Client: How does a small binder grip a mostly greasy site? This one, on a bacterial SRPBCC family protein, offers leucines, isoleucines, a valine and a phenylalanine, with two arginines among them.

The target is: MDDAIRWPRGFEPAVSPVHVINRIDTATPPDIVWARLVHANGWPTIYANASHVKVEGGGDLFAGARFTWKTFGIALESEVKEFVPETRIAWLATGIGVQAYHAWLITPTASGCTILTEETQHGLVARSGRLIFPNRMERWHQKWLEALAA

The starting minibinder is: MSPEMQRDYAKLRAKSVGLEKEFARDAAAAGGDQKKIGAAEAKMMRKQMKNVNKFMKKHPESQ

Consultant: It has to cover nonpolar surface with side chains that fit, without stranding polar groups. The structures here are computer models, and every outcome is predicted from them, not measured. The binder has 63 residues, so any higher residue number belongs to the target.

Client: Does M44Q impair binding?

Consultant: Yes, predicted binding is severely impaired. Met44, in the binder's second helix, rests against target Leu124. The glutamine variant has no reliable pose, perhaps because a polar amide makes a poor partner for leucine.

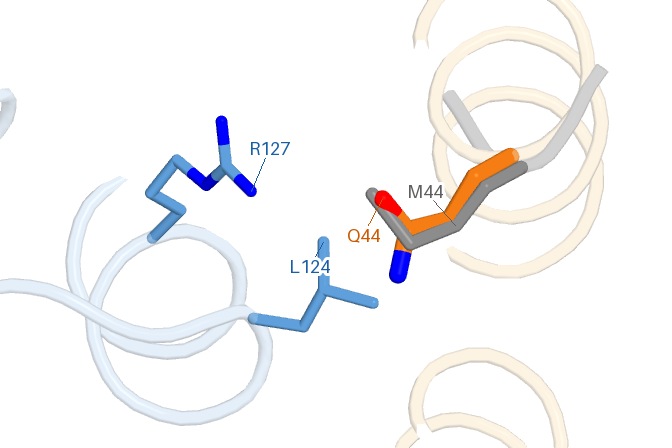
M44Q near target Leu124 and Arg127, with the old side chain gray, the new one orange and target residues blue. In every panel, a dashed line is a polar contact in that particular model; the text goes by what most predictions agree on, which may be fewer bonds.

Client: How does predicted affinity change with S62Y?

Consultant: It falls sharply. Ser62, in the binder's tail, touches target Phe133. An aromatic partner sounds suitable, but the variant cannot be placed confidently, so the ring may be too large here.

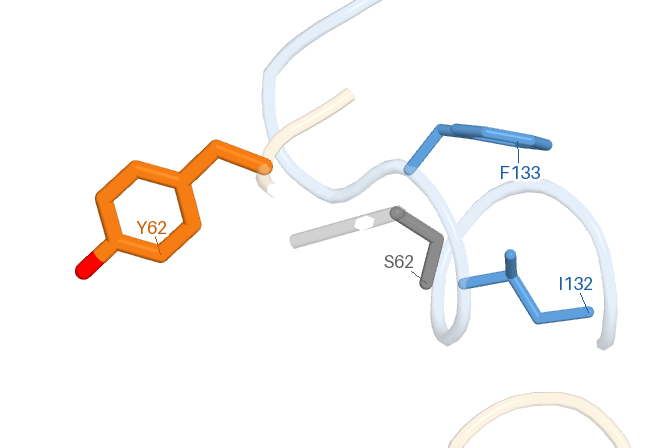
S62Y overlaid on the earlier pose, near target Ile132 and Phe133.

Client: Would V52I+F55I bind better or worse than the reference, our best design so far?

Consultant: Much worse, by prediction. In the second helix, Val52 contacts target Ser128, Leu131 and Ile132, while Phe55 meets Ile132. No dependable pose emerges, and this candidate alone cannot tell us which substitution is responsible.

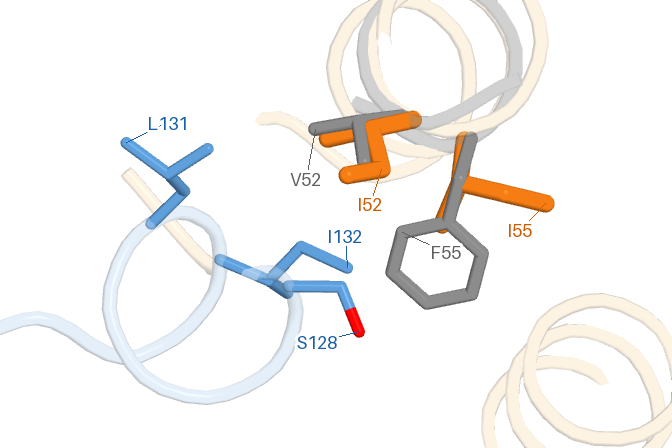
V52I+F55I overlaid on the earlier pose, near target Ser128, Leu131 and Ile132.

Client: Does Q48F lose or gain affinity?

Consultant: It gains a great deal of predicted affinity. Gln48, in the second helix, touches target Leu124 and hydrogen-bonds to its backbone. Phenylalanine gives up that bond but spans Leu124, Arg127, Ser128 and Leu131. The broader coverage apparently outweighs both the bond and a few contacts lost by Ser16 and Val52. This becomes the reference.

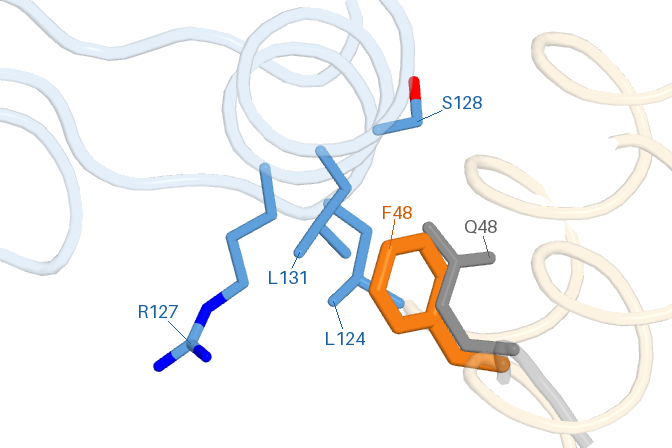
Q48F with target Leu124, Arg127, Ser128 and Leu131.

Client: Does S16Y make the binder stickier?

Consultant: No, far less sticky in the prediction. Ser16, in the first helix, touches target Leu124; tyrosine also reaches Ile96, Gly97 and Val125. However, binder Arg13 and Glu20 both lose hydrogen bonds to the target backbone, suggesting that the ring fits only by displacing its neighbors.

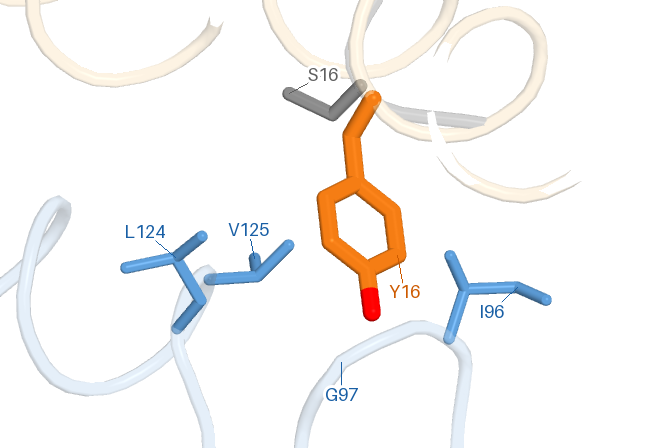
S16Y near target Ile96, Gly97, Leu124 and Val125, with the old binder overlaid on the new pose.

Client: Does R13F+F48T impair binding?

Consultant: Yes, predicted binding suffers badly. Phe13 keeps the arginine's contacts with target Ile74 and Val125 and removes a positive charge near Arg136, but loses the hydrogen bond to Phe72's backbone. Thr48 reaches only Leu124. Giving up the ring at 48 is a likely cause, though the effects are entangled.

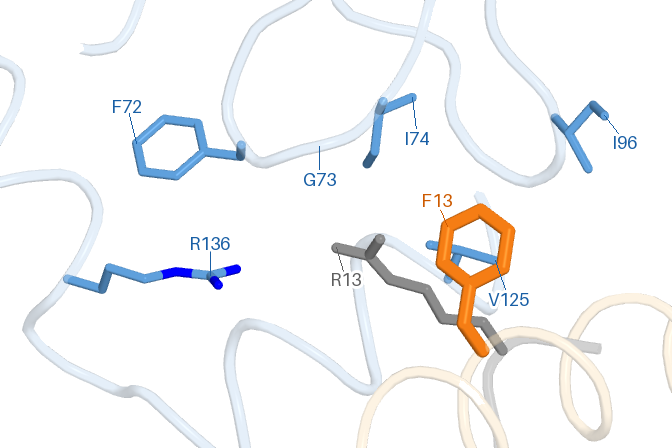
R13F with target Phe72, Ile74, Val125 and Arg136.

Client: Describe the predicted affinity after E20L+F55L.

Consultant: It drops steeply. Glu20, in the first helix, lies against target Leu124 and hydrogen-bonds to its backbone, a bond that leucine's side chain cannot make. The ring at 55 that meets Ile132 also goes. With no trustworthy pose, either loss could matter.

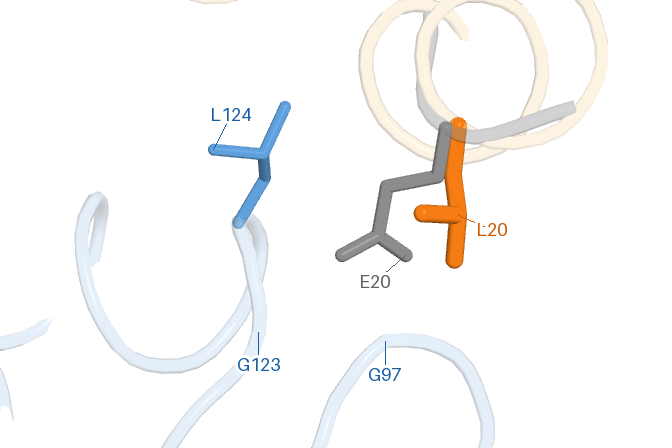
E20L overlaid on the earlier pose, near target Gly97, Gly123 and Leu124.

Client: Would R13Q+S16L bind better or worse than the reference?

Consultant: Better, according to the prediction. Gln13 keeps only the contact with target Val125, shedding both the backbone bond and the like charge near Arg136. Leu16 covers Val125 as well as Leu124, and binder Val52 regains Ser128 and Ile132. Less repulsion and better nonpolar packing may both help, but neither substitution is isolated. The pair joins Q48F in the new reference.

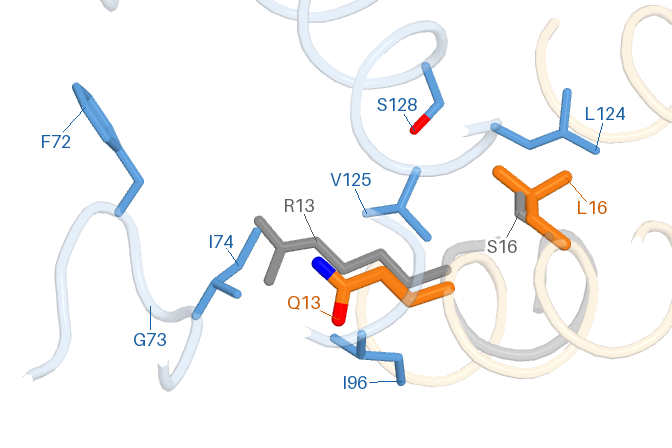
R13Q+S16L near target Phe72, Ile74, Leu124 and Val125.

Client: Is affinity lost or gained with M49L?

Consultant: Neither, as predicted. Met49, in the second helix, leans on target Leu131, which leucine only grazes. That contact seems to contribute little, and the reference keeps its methionine.

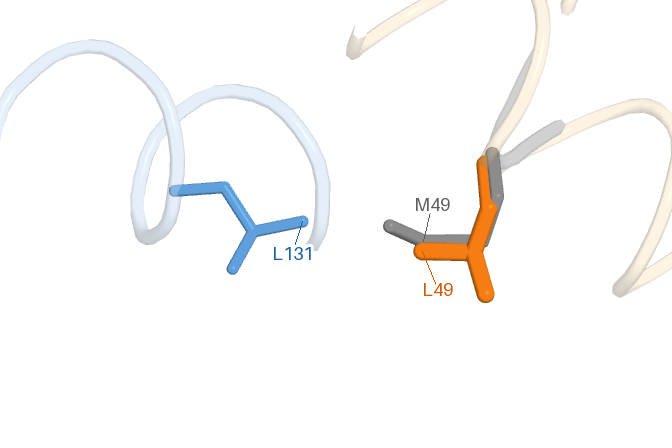
M49L beside target Leu131.

Client: Is the binder stickier with F55I alone?

Consultant: No, it is predicted to be much less sticky. Phe55 lies against target Ile132, and isoleucine leaves no convincing pose. Greasiness alone seems insufficient; the ring's reach or shape may be needed. This could also explain both earlier candidates that replaced Phe55.

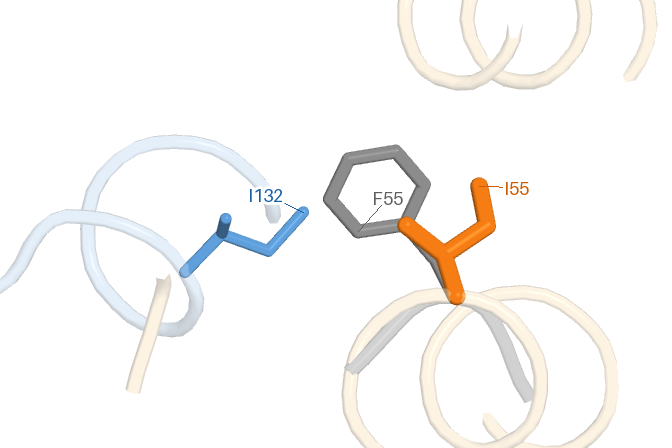
F55I overlaid on the earlier pose, beside target Ile132.

Client: Does E20V impair binding?

Consultant: Yes, heavily, in the model. Valine still touches target Leu124 but cannot hydrogen-bond to its backbone, and binder Leu16 loses both Leu124 and Val125. Contacts gained by Met45 and the tail apparently do not compensate.

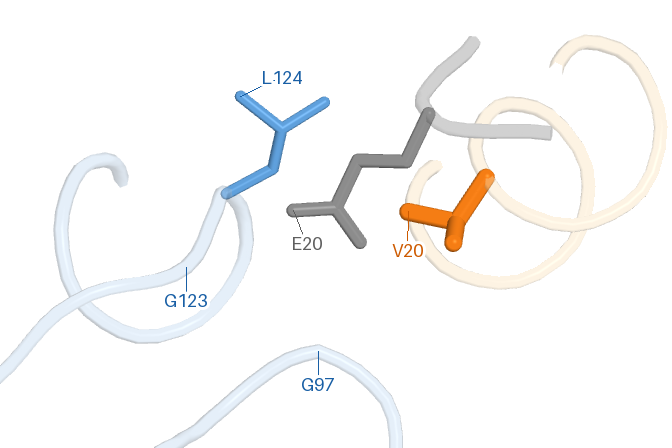
E20V near target Gly97, Gly123 and Leu124.

Client: What happens to predicted affinity with M56W+Q63W?

Consultant: It falls a long way. In the second helix, Trp56 adds target Leu131 to the methionine's Ile132 contact, but binder Met49 and Val52 lose Leu131, and Val52 loses Ser128 too. At the chain's end, Trp63 finds no lasting contact where glutamine brushed Leu131 and Ile132. Crowding at 56 is plausible, though not isolated.

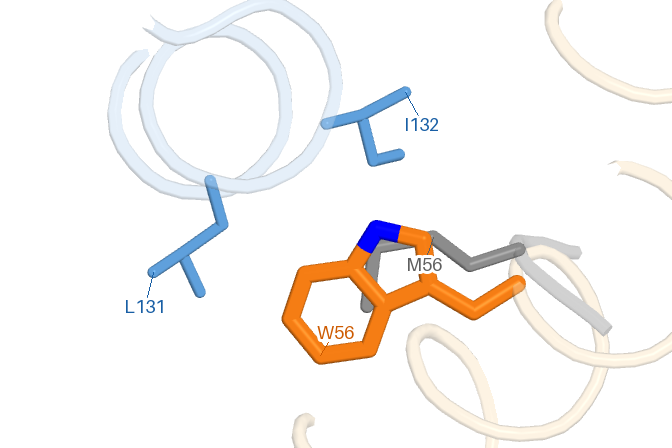
M56W with target Leu131 and Ile132.

Client: Would V52I alone bind better or worse?

Consultant: Neither; the prediction is about the same. Isoleucine meets target Ser128, Leu131 and Ile132 just as valine does, and binder Tyr9 gains a hydrogen bond to Gly129's backbone. There appears to be room for one more carbon, but Val52 stays in the reference.

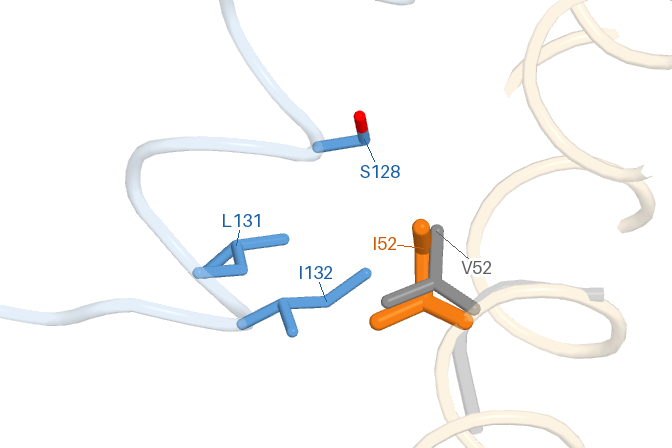
V52I with target Ser128, Leu131 and Ile132.

Client: Does V52F+S62K lose or gain affinity?

Consultant: It loses much of its predicted affinity. Phe52 keeps target Leu131 and Ile132 but not Ser128, while binder Met49 and Met56 lose their contacts. Lys62 only skims Ile132 and Phe133. The ring may push its neighbors away, although the lysine could share the blame.

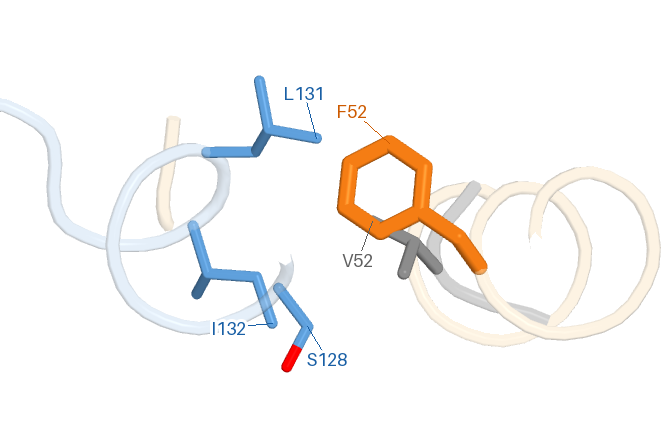
V52F with target Ser128, Leu131 and Ile132.

Client: Does M5L+L16F make it stickier?

Consultant: No, less sticky by prediction. Leu5, in the first helix, keeps the methionine's contact with target Phe133. Phe16 holds Leu124 but trades Val125 for Ser128, which binder Val52 loses. As with tyrosine, a ring at 16 may fit poorly, but M5L could also contribute.

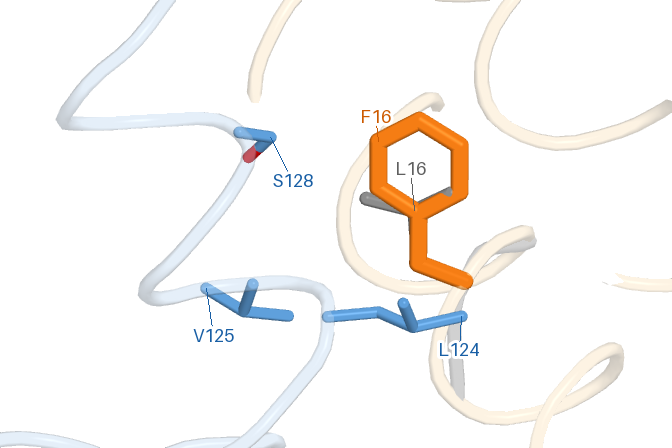
L16F with target Leu124, Val125 and Ser128.

Client: Does M1I+S62M impair binding?

Consultant: Yes, predicted binding is impaired. Both ends of the binder touch target Phe133. Met62 preserves that contact, whereas Ile1 has no stable hold on the target. Losing methionine's reach at position 1 may be the cost, though the pair cannot be separated.

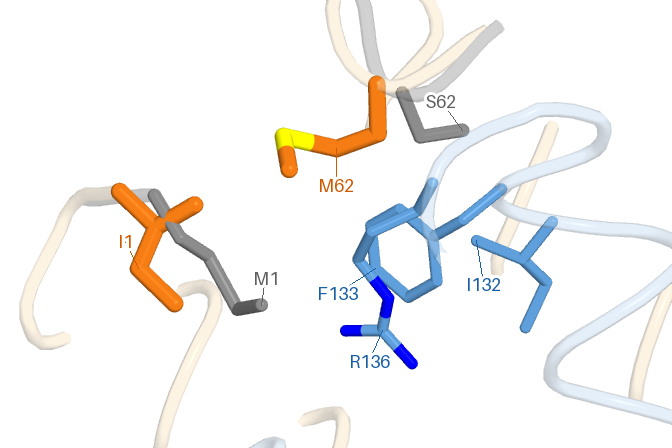
M1I+S62M near target Ile132, Phe133 and Arg136.

Client: How does predicted affinity respond to E20S+M45E?

Consultant: It holds steady. Ser20 loses the backbone hydrogen bond and scarcely reaches target Leu124. In the second helix, Glu45 forms a salt bridge with Arg127, which methionine simply rests against. A gain may offset a loss, or both may be minor. The reference is unchanged.

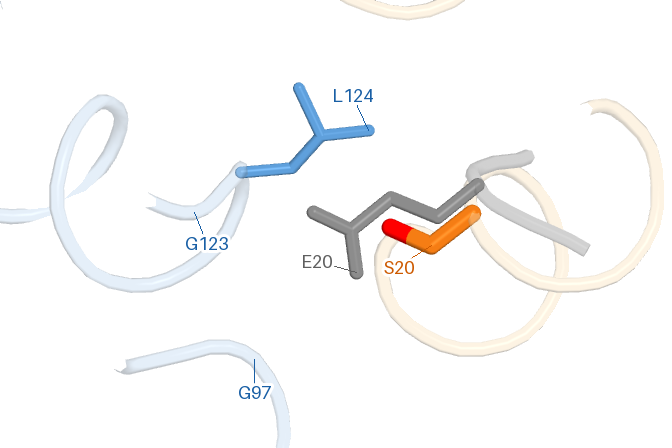
E20S near target Gly97, Gly123 and Leu124.

Client: Would E20K bind better or worse than the reference?

Consultant: Far worse, the prediction says, and the pose is uncertain. Glutamate can accept a hydrogen bond from target Leu124's backbone, whereas lysine's side chain only donates and reverses the charge. Since the serine candidate holds up without that bond, lysine's size or charge may matter too.

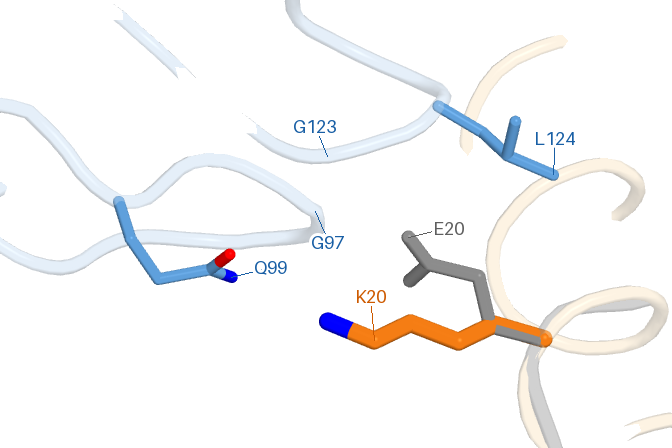
E20K overlaid on the earlier pose, near target Gly97, Gln99, Gly123 and Leu124.

Client: Which design comes out best overall?

Consultant: The one carrying R13Q+S16L+Q48F. It is predicted to bind far better than the starting design, with a confidently modelled interface.

Its sequence is: MSPEMQRDYAKLQAKLVGLEKEFARDAAAAGGDQKKIGAAEAKMMRKFMKNVNKFMKKHPESQ

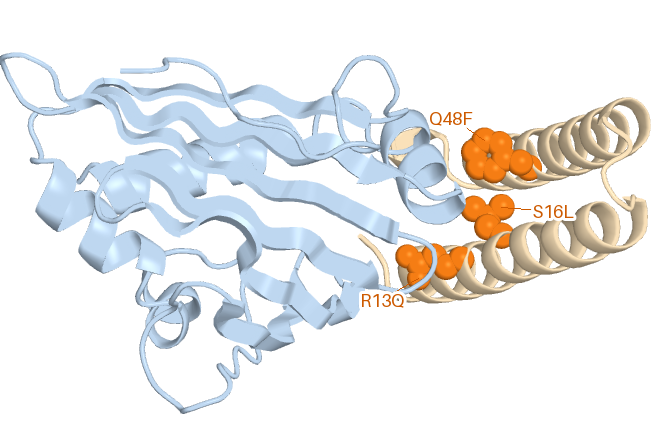
The final complex, with the target pale blue, the binder pale orange and side chains that differ from the start as orange spheres.

Client: So what does this target want from a binder?

Consultant: The predictions favor well-fitted nonpolar cover along the target's stretch from Leu124 to Phe133. On the binder, the clearest preferences are phenylalanine at 48, spanning Leu124 to Leu131, phenylalanine at 55 against Ile132, and methionine over glutamine at 44. Position 52 suits valine or isoleucine, and 49 accepts methionine or leucine. Leucine at 16 and uncharged glutamine at 13 are favored as a pair. Glutamate at 20 supplies a bond to Leu124's backbone; serine is tolerated there in the company of Glu45. Met1, Met5, Tyr9 and Ser62 cover Phe133.

The predictions argue against valine or lysine at 20, isoleucine at 55 and tyrosine at 16 or 62. Paired substitutions also cast doubt on rings at 52 and 56. Extra bulk appears to pay only where it covers more of the target while leaving the key neighboring contacts in place.